# Substitutions in an antibody Fv against a PqqD family chaperone

The target is a lasso peptide biosynthesis PqqD family chaperone from Actinomycetes.

Target sequence: MKQNDQTGATRFSRASTEYGDVVLDEKKGKYWHLNETATLVLTIFQQGGNHESAVSKLVAEYNVDAATAQVDVTVLYDQLQKVGLI

Starting Fv, numbered sequentially along each chain, with its residues marked VH or VL below: VH: EVQLVESGGGLVQPGGSLRLSCAASGFTFSFASMHWVRQAPGKGLEWVARISDSGTRTRYADSVKGRFTISADTSKNTAYLQMNSLRAEDTAVYYCARPNGDSLGTGIILHYWGQGTLVTVSS VL: DIQMTQSPSSLSASVGDRVTITCRASQDISHFRINYLAWYQQKPGKAPKLLIYWASSLQSGVPSRFSGSGSGTDFTLTISSLQPEDFATYYCQQLLELPWTFGQGTKVEIK

The predicted pose of the binder on its target:
């Protein structure tokens, strides 16, 4: 259940909600409530994916066209980077 | 300029139907949930329905479940509320509302509201 | 469902007064250190306007005389020095789970 923390605490904590994920920066005490789309995009970038991976995943799983997904992934990437989540 | 504009309200008899539209414009992030919130004359606010930012998940208040359907056309930045089997107690101003998708950490907060459209259900 | 109860239902106050409005949730509306509570201001014939989110975070463009406090089930909106433009109805809203529910409103009137 609880991950064994033999090497140190995780800086970011993450929990699922009905609306997406909530993420806490344990070091700064700040949190973000992500919707479904932002949660998916964050997960993809945290797993080492790129813009194309994120766009493809959105198009495959959500009701959205590729051009819209490309614009929104770019906006989300910039926002996530500015706040330090990626 | 960011804007939400509701349309489609009017006078309808009990048992009738109406379709409301909520056109969104000026947003730089297109993935956001859309909500309908209504206010009966002289009364408080009642959440009615939500469609998720992905467009794939819908939720309804018990008072409207089975009679109202929320949908969205993301290519037109427009959400809809199909209202069937209308009753006198559905008389209200209907607002659409959404979060600011550009604002991290507040993605479920209703930052933007339309002006509202009046639905009157009366014999 | 989570019921939200506001107190008082109405109040009369003068410009310059300190005003407090309370909101009580029927169950704890915190999760992951976030209090899922928002406050709105509504003037007659207008849509609600967001004031406070996460119980205590001030929305951009809202005057600093507005503040929110509380946690768990008990929350307070405070206007430190009431201004003429603050005469309105105020609503709290829980955001923890659907259906989202609002308090019944508090009307703030000029004395």
């Amino acid at each position: 259940m609880k991950q064994n923390d033999q090497t140190g605490a995780t800086r970011f904590s993450r929990a699922s909600t009905e609306y997406g994920d909530v993420v806490l920066d344990e070091k700064k005490g700040k949190y973000w409530h992500l919707n479904e789309t932002a949660t998916l995009v964050l997960t993809i970038f945290q797993q080492g994916g790129n813009h194309e991976s994120a766009v493809s995943k959105l198009v495959a799983e959500y009701n959205v066209d590729a051009a819209t997904a490309q614009v929104d992934v770019t906006v989300l990437y910039d926002q996530l980077q500015k706040v330090g989540l990626i | 300029e960011v804007q939400l504009v509701e349309s489609g309200g009017g006078l309808v008899q009990p048992g009738g139907s109406l379709r409301l539209s909520c056109a969104a414009s000026g947003f730089t992030f297109s993935f956001a949930s859309m909500h309908w919130v209504r206010q009966a004359p002289g009364k408080g606010l009642e959440w009615v329905a939500r469609i998720s930012d992905s467009g794939t998940r819908t939720r309804y208040a018990d008072s409207v479940k089975g009679r109202f359907t929320i949908s969205a056309d993301t290519s037109k930045n427009t959400a809809y509320l199909q209202m069937n089997s209308l009753r006198a107690e559905d008389t209200a101003v209907y607002y659409c509302a959404r979060p600011n998708g550009d604002s991290l950490g507040t993605g479920i907060i209703l930052h933007y509201w339309g002006q509202g459209t009046l639905v009157t259900v009366s014999s | 469902d989570i019921q939200m109860t506001q107190s008082p239902s109405s109040l009369s106050a003068s410009v310059g007064d300190r005003v407090t409005i309370t909101c009580r949730a029927s169950q704890d509306i915190s999760h992951f250190r976030i209090n899922y509570l928002a406050w709105y201001q509504q003037k007659p014939g207008k849509a609600p306007k967001l004031l406070i989110y996460w119980a205590s975070s001030l929305q951009s463009g809202v005057p600093s005389r507005f503040s929110g406090s509380g946690s768990g089930t008990d929350f307070t909106l405070t206007i430190s020095s009431l201004q003429p433009e603050d005469f309105a109805t105020y609503y709290c809203q829980q955001l923890l789970e659907l259906p989202w529910t609002f308090g019944q409103g508090t009307k703030v009137e000029i004395k």

All structures and binding effects described here are model predictions, not experimental findings.

## Step 1: VH G105A + VL H31W

With VH G105A + VL H31W, predicted affinity rose over the starting design. In CDR-L1, VL H31 had made no steady contact, whereas the tryptophan lay against target A15, T17 and V22. VH A105, in CDR-H3, only grazed target Y31, W32 and H33, as the glycine had. A broad ring covering small strand residues is the likelier source of the gain, though neither substitution was tested alone. Both were kept, and this design became the reference, the best so far and the basis for the next step.

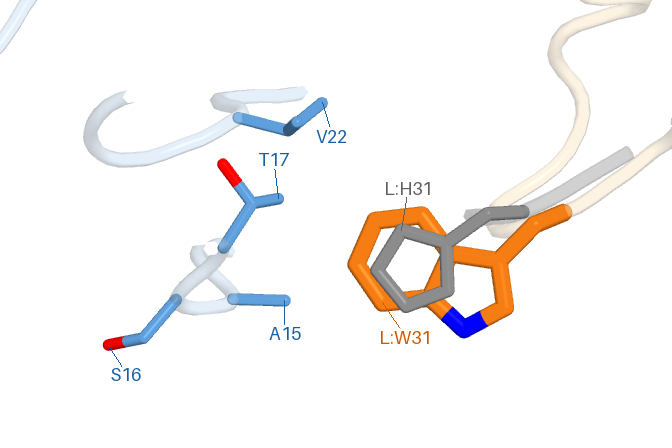
VL H31W beside target A15, S16, T17 and V22, with the old side chain in gray, the new one in orange and target residues in blue. Each close-up shows one of several predicted models, with close polar atoms joined by dashes; only those that persist from model to model count as bonds in the text.

## Step 2: VL I34L + VL Y36L + VL W54H

VL I34L + VL Y36L + VL W54H ranked far lower than the reference and was discarded. VL L34 still met target Y31. However, VL Y36 had both stacked against and hydrogen-bonded to target H33, which the leucine hardly reached. In CDR-L2, VL H54 offered H33 a hydrogen bond but gave up the tryptophan's packing against Y31 and H33. The backbone bond from VH G107 to H33 also disappeared. Large aromatic rings probably suit this patch better than smaller replacements.

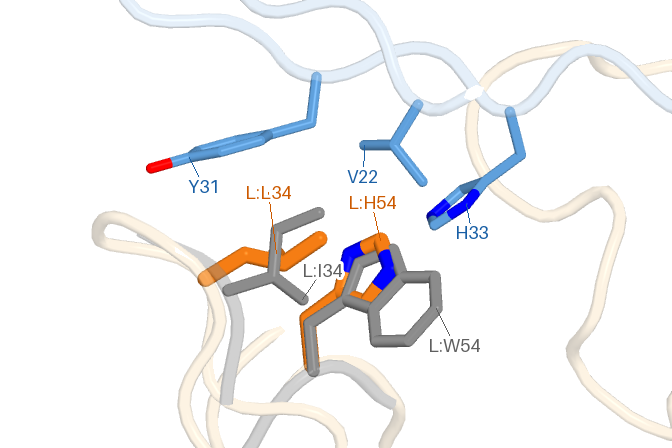
VL I34L and VL W54H with target V22, Y31 and H33.

## Step 3: VH F29N + VH D53E + VL L96N

VH F29N + VH D53E + VL L96N was predicted to bind far more weakly, leaving the reference unchanged. In CDR-H1, VH F29 had rested on target D72, V75 and L76, a largely nonpolar helix surface that asparagine failed to engage. In CDR-H2, the longer VH E53 kept the bonds to the backbone of target E36 and T37 but lost the one to the T37 side chain, and neighboring VH S54 lost its bonds to E36. VL L96 had only brushed target Y19, so the VH changes seem the more likely causes.

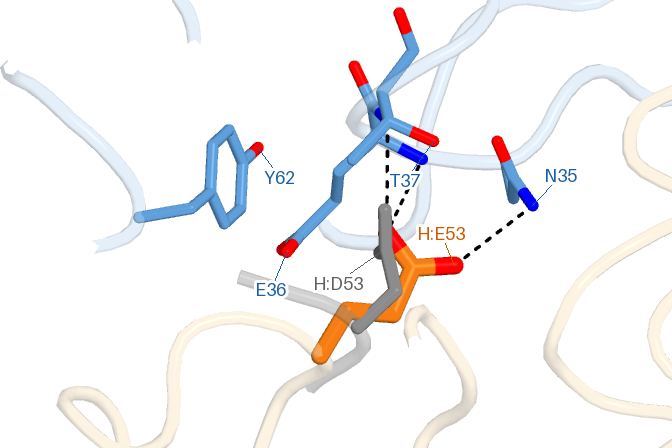
VH D53E with target N35, E36, T37 and Y62.

## Step 4: VH D53T + VH S54R + VL R33N

Predicted affinity fell sharply with VH D53T + VH S54R + VL R33N, and the variant was dropped. It could not be placed reliably on the target, so its contacts are unknown. In the reference, VH D53 and VH S54 hydrogen-bonded around target E36 and T37, while VL R33 formed a salt bridge with target E26. Although the aspartate sat near the like charge of E36, it accepted bonds from backbone at the start of a helix, a favorable setting for a carboxylate. Disturbing this arrangement may have been costly.

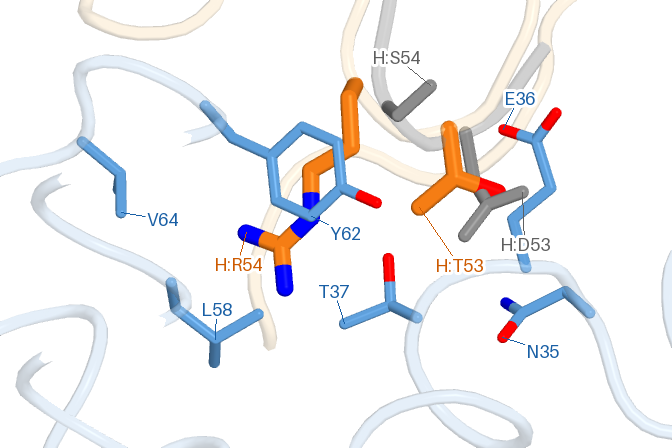
VH D53T and VH S54R, with the variant laid onto the earlier design's pose, near target N35, E36, T37, L58, Y62 and V64.

## Step 5: VH R57K + VL I34V + VL Y36D

The combination VH R57K + VL I34V + VL Y36D ranked lower and was not kept. In CDR-H2, VH K57 preserved the salt bridge to target E36 but lacked the arginine's bond to the E18 backbone. VL V34 still touched target Y31. VL D36 bonded to Y31 instead of H33, and VH G107 again lost its backbone bond to H33. Removing the tyrosine ring from beside H33 is a plausible cause, since the other two changes were conservative.

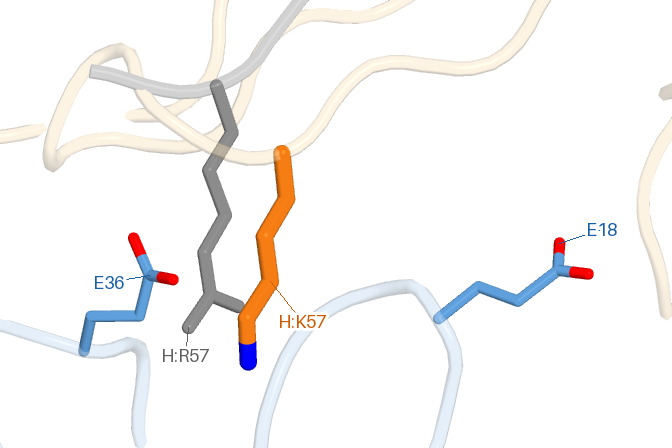
VH R57K with target E18 and E36.

## Step 6: VH F31N + VL Y36N

VH F31N + VL Y36N was expected to reduce affinity, so the reference stood. In CDR-H1, VH F31 had nestled against target T37, V64 and D72. Asparagine kept the backbone bond to target N35 and added a hydrogen bond to D72, but lost that packing, while VH S30 lost a bond to D72. VL N36 made no lasting contact. Small polar groups apparently could not make up for the missing rings.

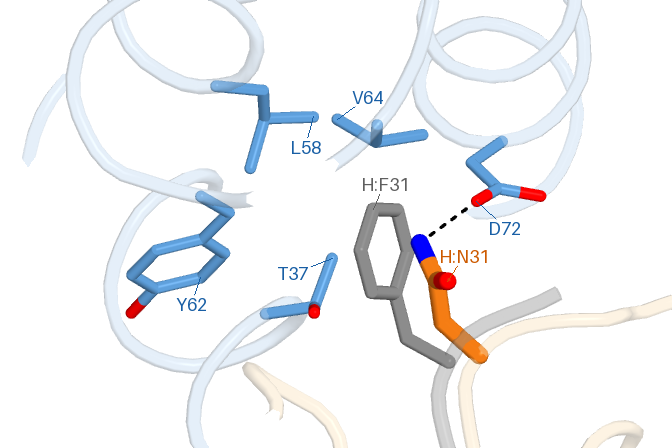
VH F31N with target T37, L58, Y62, V64 and D72.

## Step 7: VH A105H + VL Y36G

VH A105H + VL Y36G ranked much lower and was set aside. No dependable binding arrangement emerged. VH A105 had sat at the edge of target Y31, W32 and H33, where histidine might be crowded, and glycine at VL 36 removed the entire side chain that had held H33. Either change could account for the result.

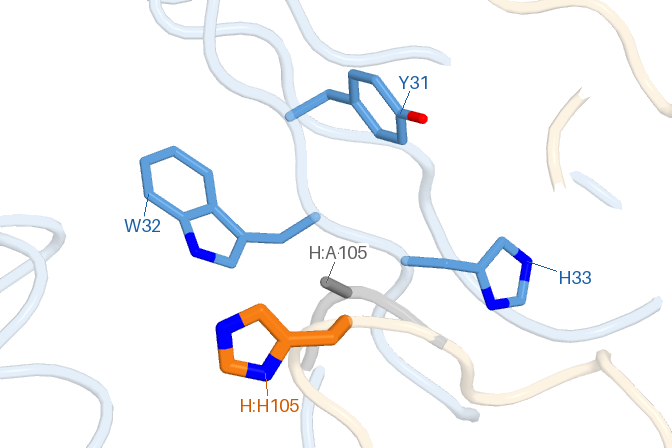
VH A105H with target Y31, W32 and H33.

## Step 8: VH G107Y + VL W100M

Weaker binding was predicted for VH G107Y + VL W100M, and neither substitution was retained. In CDR-H3, VH Y107 gained contact with target H33, L34 and N35, but the glycine's backbone bond to H33 vanished, as did the packing of VH I108 against it. In CDR-L3, VL M100 still touched target Y19 without the tryptophan's hydrogen bond. Added bulk may have kept CDR-H3 from lying close to the target strand.

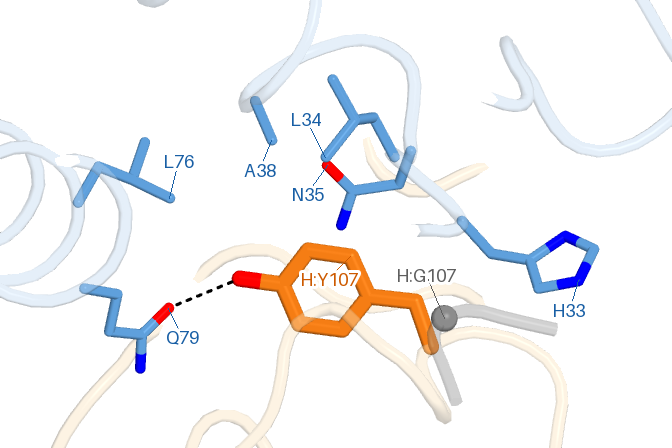
VH G107Y with target H33, L34, N35, A38, L76 and Q79.

## Step 9: VH F29I + VH T106S

VH F29I + VH T106S was predicted to bind more tightly and became the new reference. VH I29 covered target D72, V75 and L76, just as phenylalanine had. Nearby, VH T28 now reached V75 and the VH F31 backbone bonded to D72, although VH S30 lost a bond there. In CDR-H3, VH S106 lightly touched target H33, where threonine had made no steady contact. Read with the asparagine in step 3, this suggests that VH 29 needs a hydrophobic side chain but not necessarily a ring. The gain cannot be assigned to either substitution alone.

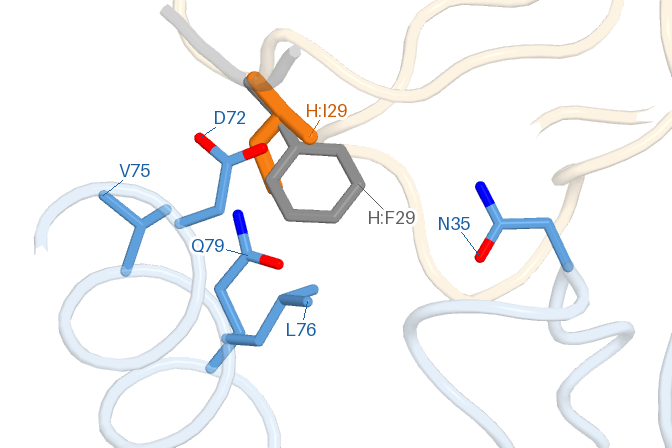
VH F29I with target N35, D72, V75, L76 and Q79.

## Step 10: VH F31V + VH G107L + VL Y36K

VH F31V + VH G107L + VL Y36K was expected to hurt binding severely and was rejected. Its position on the target was too uncertain to read contacts from. Valine offered less reach than VH F31, which had met target T37, Y62, V64 and D72. The other substitutions altered VH G107 and VL Y36, both hydrogen-bond partners of target H33, so separate parts of the interface may have suffered together.

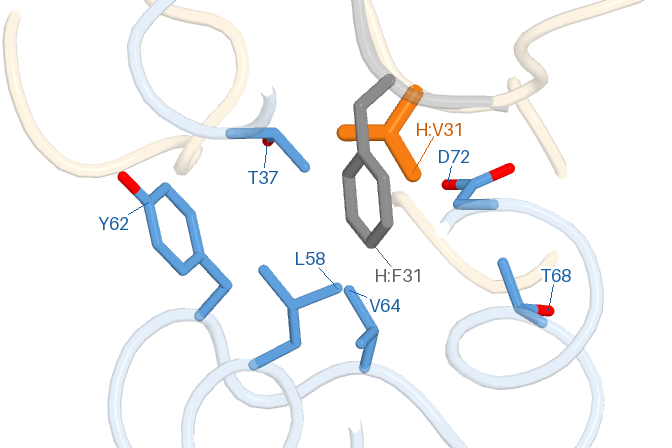
VH F31V with target T37, L58, Y62, V64, T68 and D72.

## Step 11: VH R57K + VL F32Y + VL L98T

VH R57K + VL F32Y + VL L98T ranked higher, and all were carried into a new reference. In CDR-L1, VL Y32 kept the phenylalanine's packing against target S13, A15 and V22, though not R14 or L24, and added hydrogen bonds to S13 and the R14 backbone. VH K57 this time retained both the E36 salt bridge and the E18 backbone bond, while VL T98 had less contact with target Y19 than leucine had. The tyrosine hydroxyl, finding polar partners beside a nonpolar patch, is the most plausible contributor. Lysine was evidently tolerated here, which points toward the VL changes as the problem in step 5.

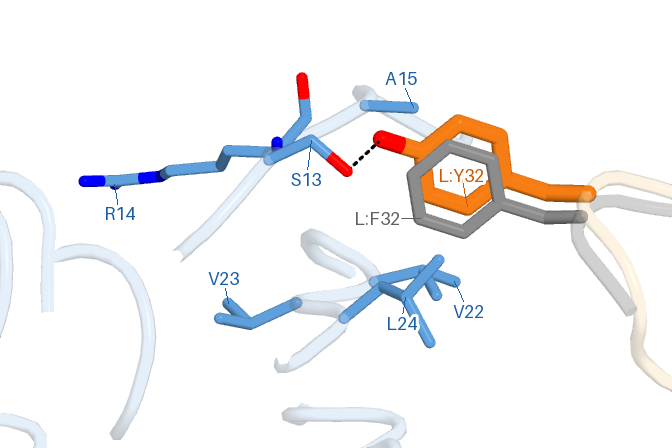
VL F32Y with target S13, R14, A15, V22, V23 and L24.

## Step 12: VH S30E + VL R33K

Predicted affinity fell with VH S30E + VL R33K, and the reference was retained. VH E30 kept the backbone bond to target D72 and added contact with T68. VL K33, like arginine, lay against target L24 and paired with E26. These contacts do not explain the decline well. Possible factors are the new negative charge near D72 and the loss of the bond between VL Y32 and target S13.

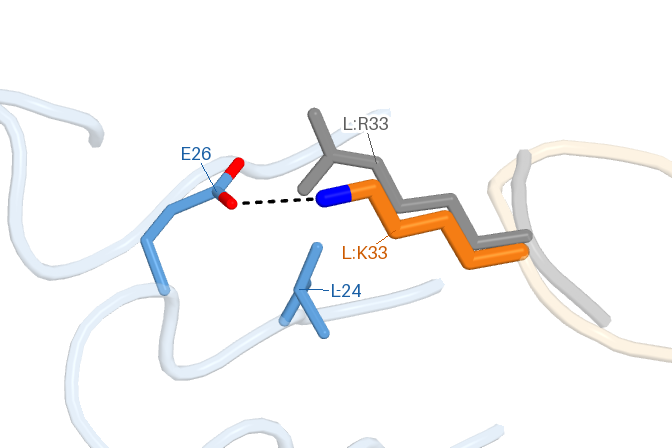
VL R33K with target L24 and E26.

## Step 13: VH F31W + VL W31F

Exchanging ring types through VH F31W + VL W31F ranked lower, so neither change went forward. VH F31 had fitted among target T37, Y62, V64, T68 and D72, but tryptophan held no steady contact there, perhaps being too large. On the other chain, VL F31 still covered target A15 and T17 but no longer reached V22. Each site seemed to suit its own ring size.

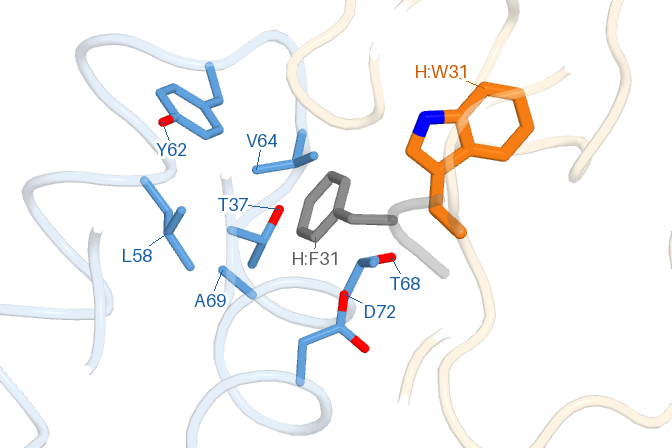
VH F31W with target T37, L58, Y62, V64, T68, A69 and D72.

## Step 14: VH T56R + VL S57E

VH T56R + VL S57E left predicted affinity essentially unchanged and did not replace the reference. Neither original residue had steadily touched the target. In CDR-H2, VH R56 reached target E61 and bonded to its backbone, while VL E57 stayed out of contact. A new bond at the rim may earn little because water competes for the same groups.

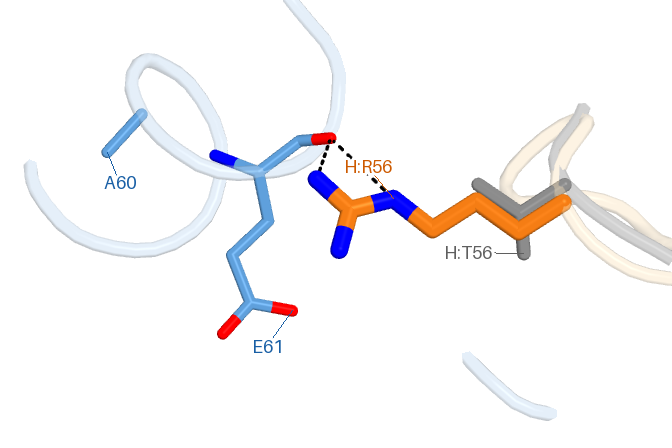
VH T56R with target A60 and E61.

## Step 15: VH L104F + VH A105L + VL N35Y

VH L104F + VH A105L + VL N35Y was expected to reduce affinity and was not adopted. In CDR-H3, VH L104 had sat among target W32, L34, Q79 and L80. Phenylalanine kept these contacts and reached V83, but its backbone bonded to Q79 instead of H33. VH L105 gained packing against W32, and VL 35 stayed off the target with either side chain. VL Y32 also lost its bond to target S13. The larger residues may have shifted CDR-H3, offsetting the extra hydrophobic contact.

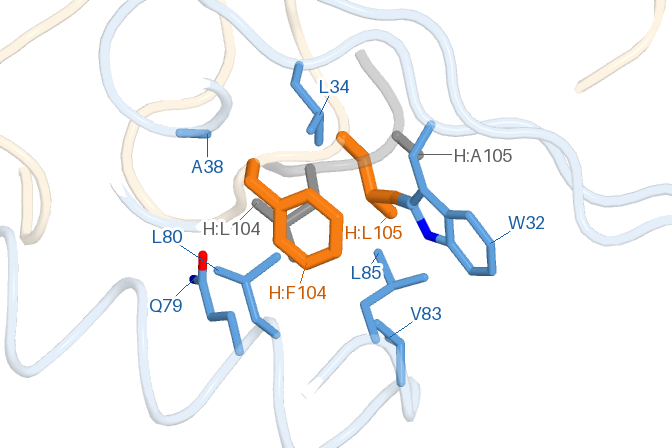
VH L104F and VH A105L with target W32, L34, A38, Q79, L80, V83 and L85.

## Step 16: VH S52N + VL L95A

VH S52N + VL L95A ranked far lower and was discarded. In CDR-H2, VH N52 hydrogen-bonded to target E36 as serine had, and VL 95 made no steady contact before or after. These contacts leave the large drop unexplained. Elsewhere, VH I29 lost its packing against target D72, and VH F31 lost contact with Y62 and its backbone bond to D72, suggesting an indirect effect on loop shape or positioning.

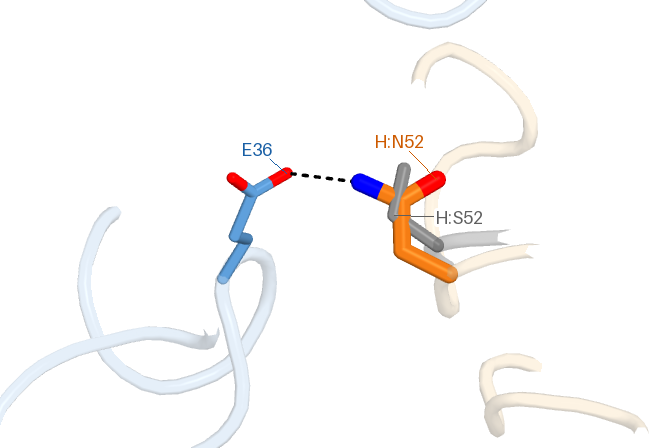
VH S52N with target E36.

## The best design and what the target favors

The best design was the reference from step 11, which ranked far higher than the start and had a confidently modelled interface. It carried VH F29I + VH R57K + VH G105A + VH T106S + VL H31W + VL F32Y + VL L98T.

Its sequence: VH: EVQLVESGGGLVQPGGSLRLSCAASGFTISFASMHWVRQAPGKGLEWVARISDSGTKTRYADSVKGRFTISADTSKNTAYLQMNSLRAEDTAVYYCARPNGDSLASGIILHYWGQGTLVTVSS VL: DIQMTQSPSSLSASVGDRVTITCRASQDISWYRINYLAWYQQKPGKAPKLLIYWASSLQSGVPSRFSGSGSGTDFTLTISSLQPEDFATYYCQQLLETPWTFGQGTKVEIK

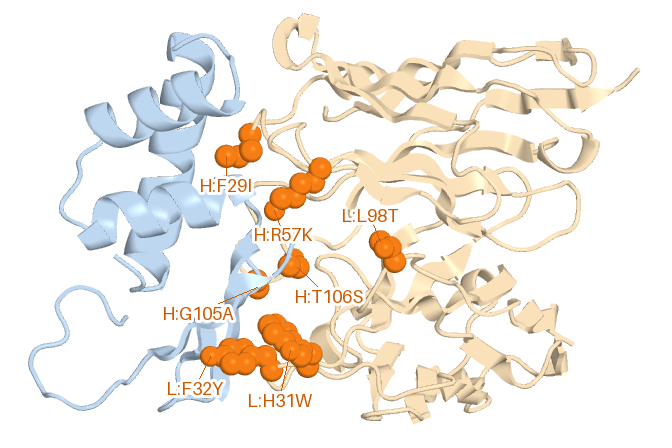
The whole final complex, with the target in pale blue, the binder in pale orange and side chains that differ from the start as orange spheres.

Because substitutions came in groups, preferences at single positions remain inferences. On the target's strands, the predictions favor aromatic residues: tryptophan at VL 31 over A15, T17 and V22, tyrosine at VL 32 reaching S13 and R14, and VL Y36 and VL W54 around H33. Every variant that replaced VL Y36 ranked lower. In CDR-H3, they favor leucine at VH 104, a small residue at VH 105 and glycine at VH 107, preserving the backbone bonds to target H33.

On the helical side, they favor a hydrophobic residue such as isoleucine at VH 29 against target V75 and L76, and phenylalanine at VH 31 among T37, Y62 and V64. Around target E36 and T37, they favor keeping the short polar VH S52, VH D53 and VH S54, with lysine or arginine at VH 57. Arginine at VL 33, paired with target E26, also appears worth keeping.

The predictions argue against trading interface rings for small polar groups, adding bulk to the CDR-H3 tip, lengthening the short CDR-H2 side chains beside target E36, or gaining new contacts at the expense of the backbone bonds to target H33.